Q: A tyrosine on a loop of this bacterial acyl-CoA thioesterase touches both helices of a 64-residue minibinder.

The target is: MHSPIYRRSYRQLVPITVRWGDMDAYGHVNNAMYSRYFETARMKFFESVNIFKYKEGERQAPAIVSATINFRQQVQYPAELEAGIRCVKVGTKSFTVEHHLFRAGTDEVVADGTTVIAWVDYAVGKAVPLPEPLKEVLGSCSR

The starting binder is: MSEEERERRERALWAMMRFVERRAAADPSIRPLLEGAPADNVDNLSPAFEALRREGARLYDSLL

The two are predicted to dock like this:
């Protein structure tokens, strides 16, 4: 039995304004757009933890390795949403974030999921260990 | 390193990441993990994904 998720359980909520062009021909937000909404939230999360501060190589950066998205409700323009994202697991060369997309100001979830993010040296394309200070920052945000 | 250089390098890192994410999203043949690998097995990224990220690193270098 999973616990309910409330918007206030997230320390950071990123506002997302649905645009007319986000809808497909059937009059609902295209499922591909939910990935873009979570991408926006993920970038704000990376900014908030200063993801590059402790990098140990010039071209080290995160990279998405896998992601799941569960579509809970259809959304139509106009709509205001809020995306929450938080780190829920920190490994040696990767971390996992959990995310939920709410109707703004409510606990009504329209989509949710997880994303596994590798720490990668892009010059060689291989995952490398997360810098220890970054692991500490990610762990403190997961609390 | 000057503040301007630091900011340019950070913008290049964001561009590198965006390039790789957009290309991978547009091409389902570019799988990050080898077929059958556990979702959290980042030690065995696929060769196509490794090559794409090396292409991203070349983009980074071009923006400096």
């Amino acid at each position: 039995m999973h616990s309910p998720i409330y918007r206030r359980s997230y320390r950071q909520l990123v506002p997302i304004t649905v645009r007319w062009g986000d809808m497909d021909a059937y009059g609902h937000v295209n499922n591909a757009m939910y990935s873009r909404y979570f991408e926006t939230a993920r970038m704000k999360f990376f900014e908030s933890v200063n993801i590059f501060k402790y990098k140990e190589g010039e071209r080290q950066a995160p990279a998405i390795v896998s992601a799941t998205i569960n579509f809970r409700q259809q959304v139509q323009y106009p709509a205001e949403l809020e995306a929450g994202i938080r780190c829920v697991k920190v490994g040696t060369k990767s971390f996992t974030v959990e995310h939920h997309l709410f109707r703004a100001g409510t606990d009504e979830v329209v989509a949710d999921g997880t994303t596994v993010i590798a720490w990668v040296d892009y010059a060689v394309g291989k995952a490398v260990p997360l810098p220890e200070p970054l692991k500490e920052v990610l762990g403190s945000c997961s609390r | 390193m000057s503040e301007e250089e630091r900011e340019r390098r950070e913008r290049a890192l964001w561009a590198m990441m965006r390039f790789v994410e957009r290309r991978a999203a547009a091409d389902p043949s570019i799988r990050p993990l080898l077929e059958g690998a556990p979702a959290d097995n980042v030690d065995n990224l696929s060769p196509a994904f490794e090559a794409l990220r090396r292409e991203g690193a070349r983009l980074y270098d071009s923006l400096l």

How should I read the effects of replacements in the binder?

A: The structures are computed rather than measured, so every effect on binding is a prediction too. Each mutant is made from the current lead, the best design so far, and displaces it only by improving on it.

Q: Binder V42, in the loop, rests against target V65, K93, S94, A118 and A127. Would binding suffer with V42Y?

A: Yes, predicted binding suffers. The tyrosine reaches target V116 but leaves K93 and A127, and binder D40 loses its salt bridge to target K89. The ring may be too bulky here.

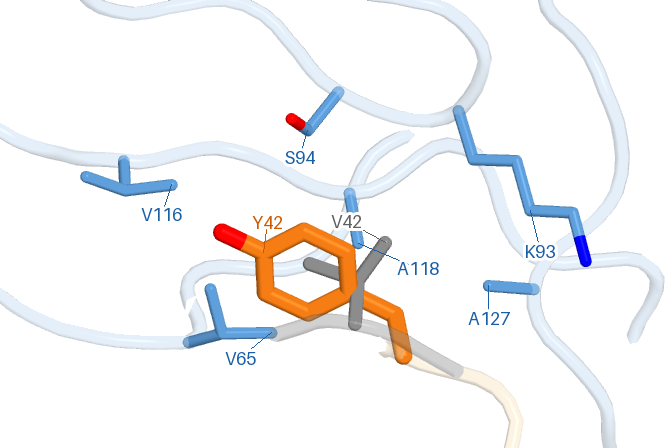
V42Y, old side chain gray and new orange, with target V65, K93, S94, V116, A118 and A127 in blue. Dashes in these pictures mark polar contacts in a single prediction; the text counts only contacts that most of the models share.

Q: Binder R9, in the first helix, forms a salt bridge with target E58. Does R9I enhance binding?

A: No, it sharply reduces predicted binding. No reliable binding pose emerges, perhaps because isoleucine cannot pair with the glutamate's charge.

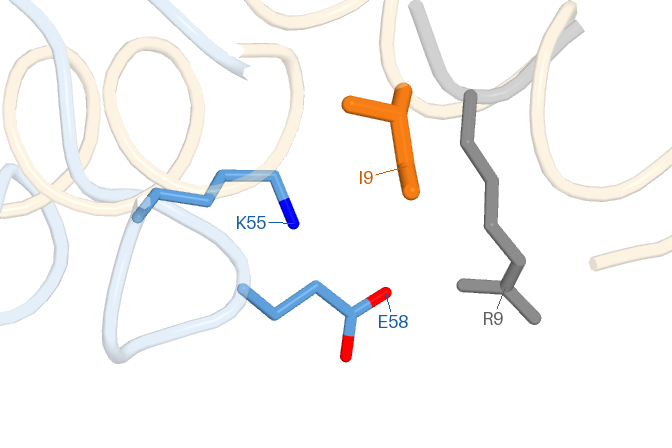
R9I laid onto the earlier design's pose, with target K55 and E58.

Q: What verdict would you give D40V, at the binder loop aspartate that pairs with target K89?

A: Very unfavourable; expected binding drops steeply. The mutant cannot be placed with confidence, so the lost charge pair is only a plausible cause.

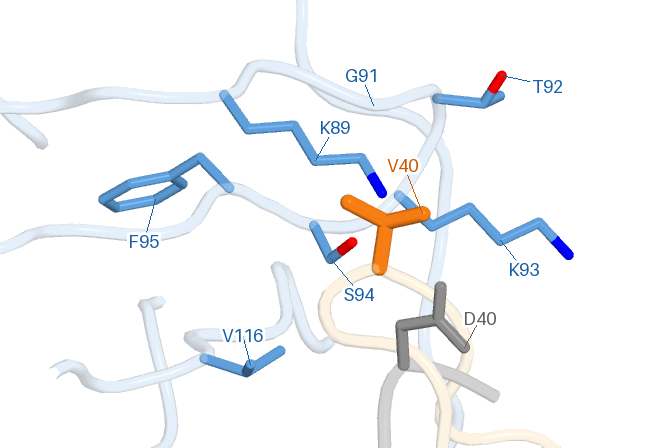
D40V with target K89, K93, S94 and V116.

Q: Binder E50, in the second helix, lies against target G125. If E50Q were made, would binding suffer?

A: No, modelled binding actually improves, and this becomes the current lead. Glutamine keeps that contact, while binder E10 gains one with target F52. A neutral side chain may sit more easily against the glycine, since shielding a charge from water is costly.

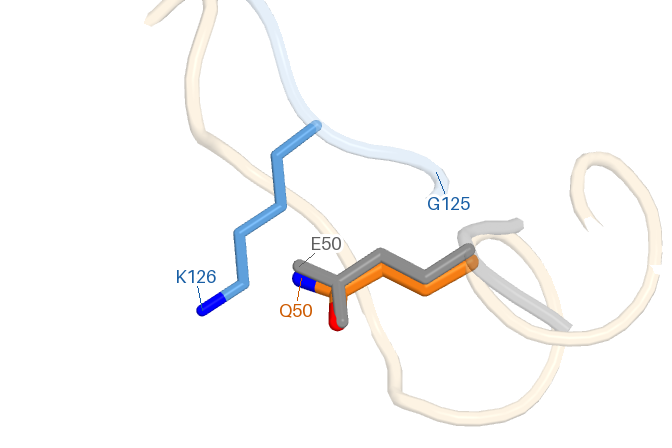
E50Q with target G125 and K126.

Q: Binder L13, in the first helix, meets target F52, K55 and R59. Does L13G enhance binding?

A: No, predicted binding is about unaltered, so leucine stays. Glycine only grazes target F52, but new contacts elsewhere, including binder M16 and A57 with target R59, may compensate.

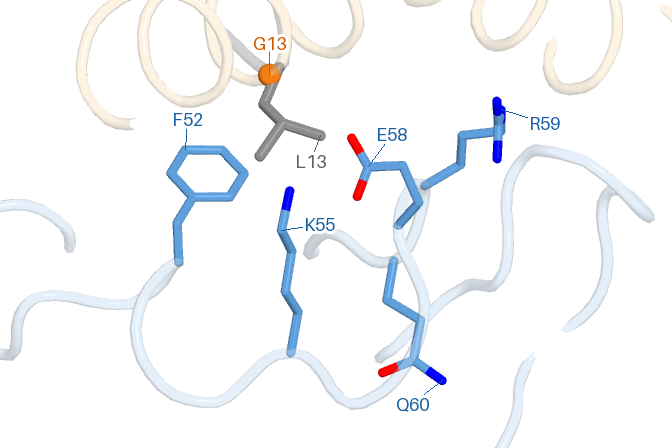
L13G with target F52, K55 and R59.

Q: Binder E21, in the first helix, pairs with target R42, touches I64 and sits near the like-charged E39. What is your verdict on E21D?

A: Neutral; computed binding is essentially flat. The shorter aspartate keeps target I64 but loses both the salt bridge and the repulsion, which may cancel out.

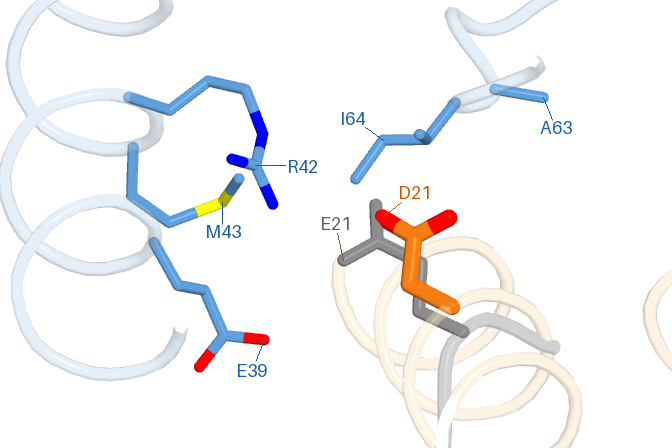
E21D with target E39, R42 and I64.

Q: Binder Y60, late in the second helix, hydrogen-bonds to target E58 and leans on E58 and R59. Would Y60K hurt binding?

A: Yes, predicted binding suffers badly, and no dependable pose remains. Lysine could in principle pair with the glutamate, but apparently cannot stand in for the ring and its hydroxyl.

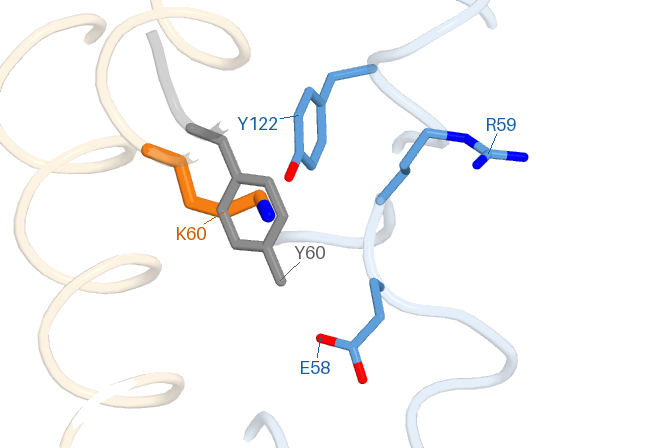
Y60K with target E58, R59 and Y122.

Q: Binder F49, in the second helix, just brushes target I64. Does F49Y enhance binding?

A: No, modelled binding is much the same, and phenylalanine stays. The new hydroxyl hydrogen-bonds to the backbone of target I64, perhaps only repaying the cost of leaving water.

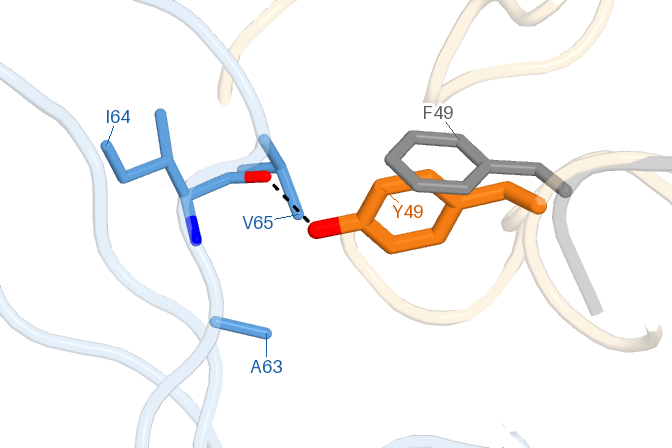
F49Y with target A63, I64 and V65.

Q: Binder M16, in the first helix, presses on that loop tyrosine, target Y122. How would you judge M16I?

A: Strongly unfavourable; predicted binding falls a long way. Isoleucine still meets the tyrosine, but binder M17 loses target F52 and A61, and binder R54 loses target A123. Branching near the backbone may disturb the surrounding fit.

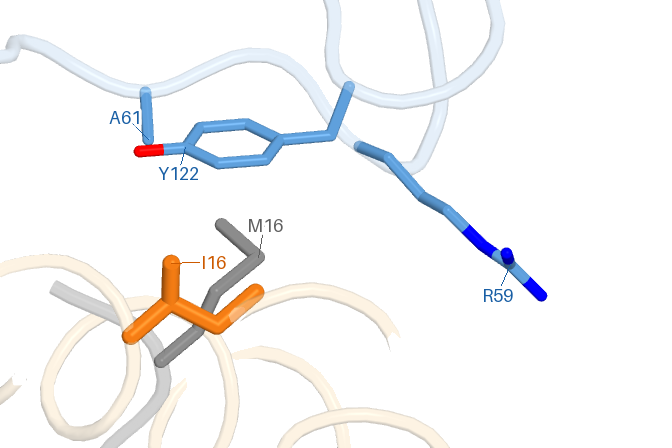
M16I with target R59, A61 and Y122.

Q: Binder R54, in the second helix, lies along target A123 and V124, hydrogen-bonding to the latter's backbone. Would binding suffer with R54H?

A: Yes, a large loss is predicted. Histidine makes no consistent contact with the target, and binder A57 parts from target Y122. Arginine's reach probably helps hold this target loop.

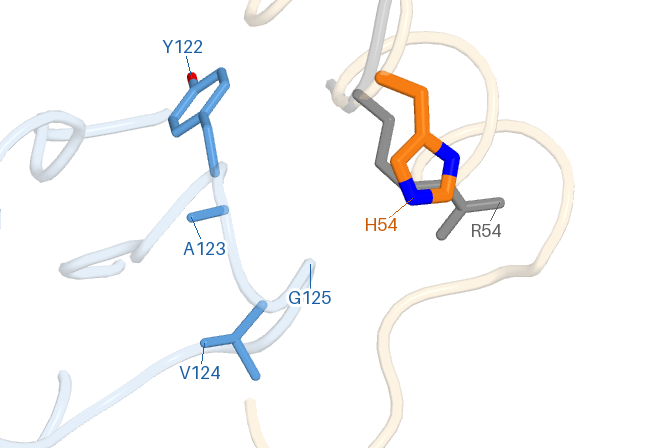
R54H with target Y122, A123 and V124.

Q: Binder M17, in the first helix, nestles among target M43, F46, F52, A61 and P62. Does M17R enhance binding?

A: No, it reduces expected binding. Arginine keeps target A61 and P62 and hydrogen-bonds to the P62 backbone, but gives up M43, F46 and F52. That hydrophobic patch likely suits a charged group poorly.

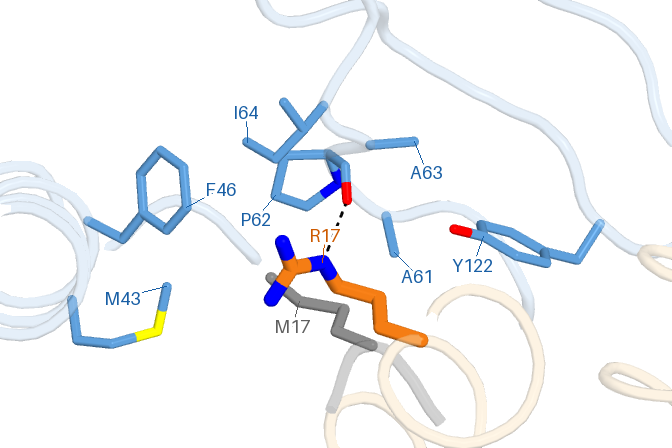
M17R with target M43, F46, A61 and P62.

Q: Back at binder R9 and its salt bridge to target E58, what verdict does R9K get?

A: Favourable; predicted binding goes up, making R9K+E50Q the current lead. Lysine keeps the bridge and also nestles against the glutamate. Together with R9I, this suggests that positive charge matters here, though lysine's advantage is less clear.

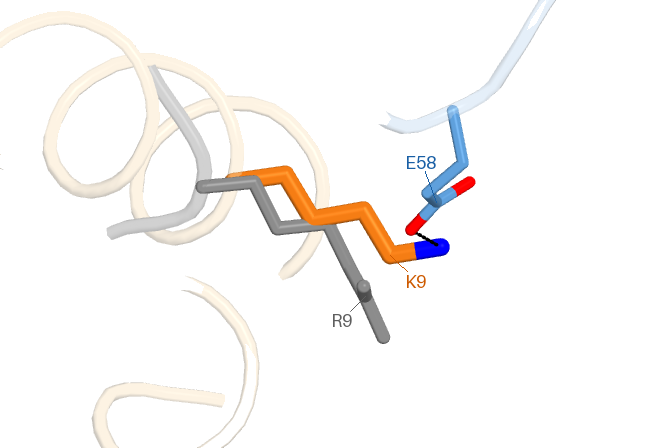
R9K with target E58.

Q: Binder Q50 touches target G125. If the reversal Q50E were made, would binding suffer?

A: Yes, computed binding suffers, so glutamine stays. Glutamate keeps the contact and even adds a salt bridge to target K126, but binder L45 loses target K126 and A127. The bridge seemingly does not repay the cost of a charge here.

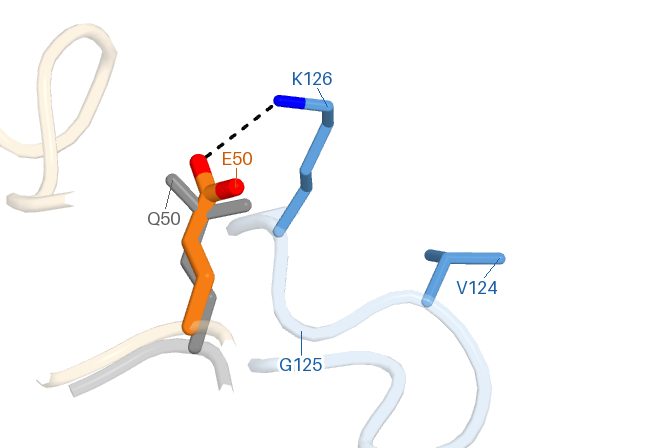
Q50E with target V124, G125 and K126.

Q: Binder V20, in the first helix, also sits against target Y122. Does V20I enhance binding?

A: No, it greatly reduces predicted binding. The tyrosine contact persists, but binder M17 loses target A61, and binder L45 loses target K126 and A127. Although other contacts form, the extra carbon may shift how the binder sits.

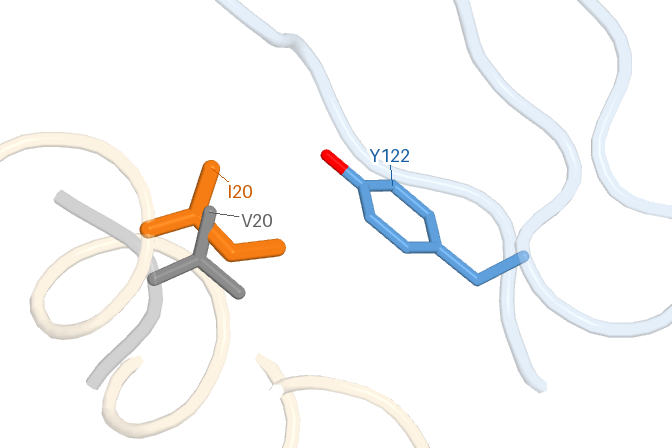
V20I with target Y122.

Q: In the current lead, binder F49 rests on target A63 and V65. What is the verdict on F49Y in this setting?

A: Unfavourable; modelled binding goes down. Tyrosine again bonds to the backbone of target I64, but now at the expense of those contacts. The same replacement may cost more when phenylalanine has more packing to lose.

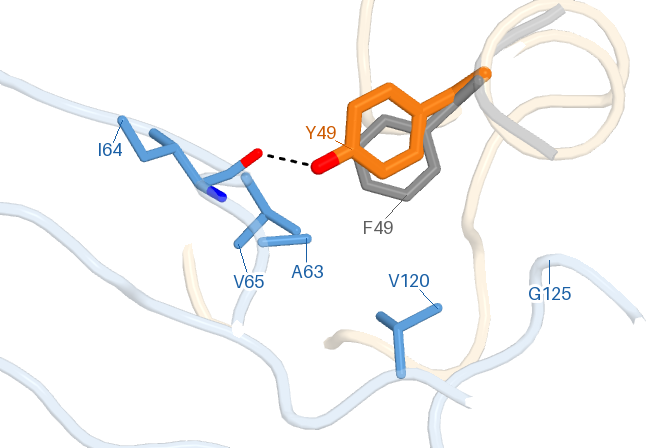
F49Y with target A63, I64, V65 and V120.

Q: Binder R53, in the second helix, now touches only target Y122. Would binding suffer with R53L?

A: No, binding is actually predicted to improve, and the replacement joins the current lead. Leucine fits against target V120, Y122 and G125, a largely nonpolar surface that probably prefers a compact hydrophobic partner.

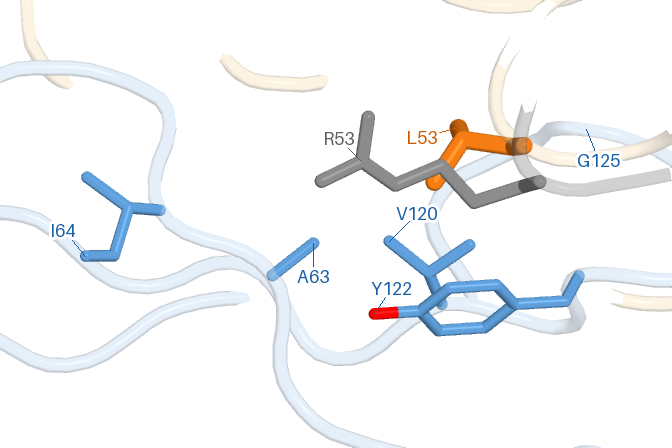
R53L with target V120, Y122 and G125.

Q: Binder D43, in the loop, lies against target K93 and forms a salt bridge with it. Does D43E enhance binding?

A: No, expected binding is roughly unchanged, and aspartate stays. Glutamate makes the same contacts, suggesting that the flexible lysine accommodates either length.

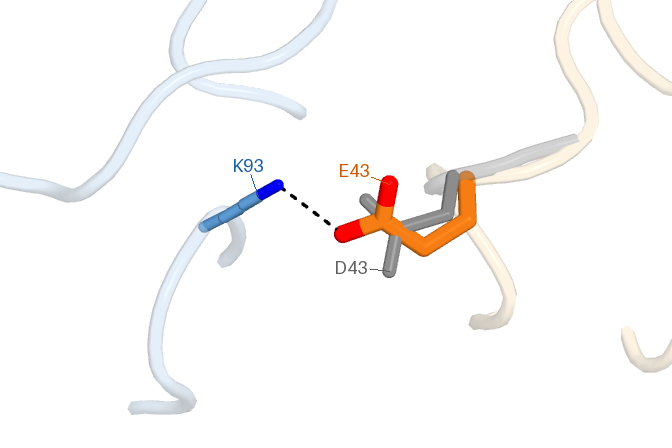
D43E with target K93.

Q: Which design comes out best overall?

A: R9K+E50Q+R53L, which is predicted to bind far better than the start and has a confidently modelled interface.

Its sequence is: MSEEERERKERALWAMMRFVERRAAADPSIRPLLEGAPADNVDNLSPAFQALLREGARLYDSLL

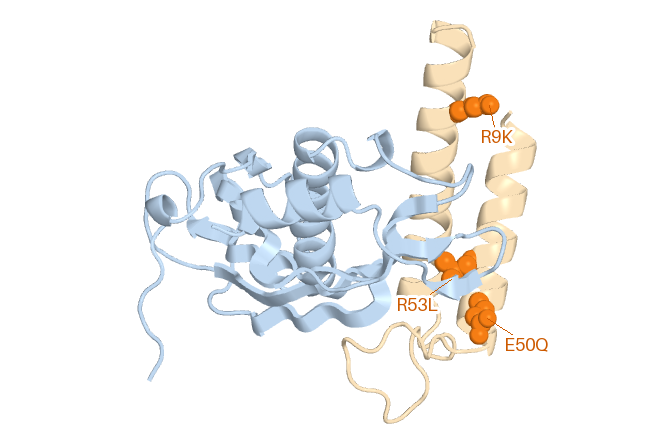
The final complex, with the target pale blue, the binder pale orange and side chains that differ from the start as orange spheres.

Q: So what does this target want from a binder?

A: The predictions favour a closely fitted hydrophobic centre. Binder W14 and M17 cover the patch around target F46 and F52, while binder M16, V20 and L53 surround target Y122. Around that centre they favour charge pairs: lysine at binder position 9 for target E58, aspartate at 40 for target K89, and either acid at 43 for target K93. They also favour neutral glutamine at binder position 50, phenylalanine at 49, and the hydrogen-bonding R54 and Y60.

They argue against isoleucine at binder positions 16 and 20, a bulky ring at 42, a charge at 17, and stripping the charge from 9 or 40. A new hydrogen bond or salt bridge is not expected to help when it displaces existing packing.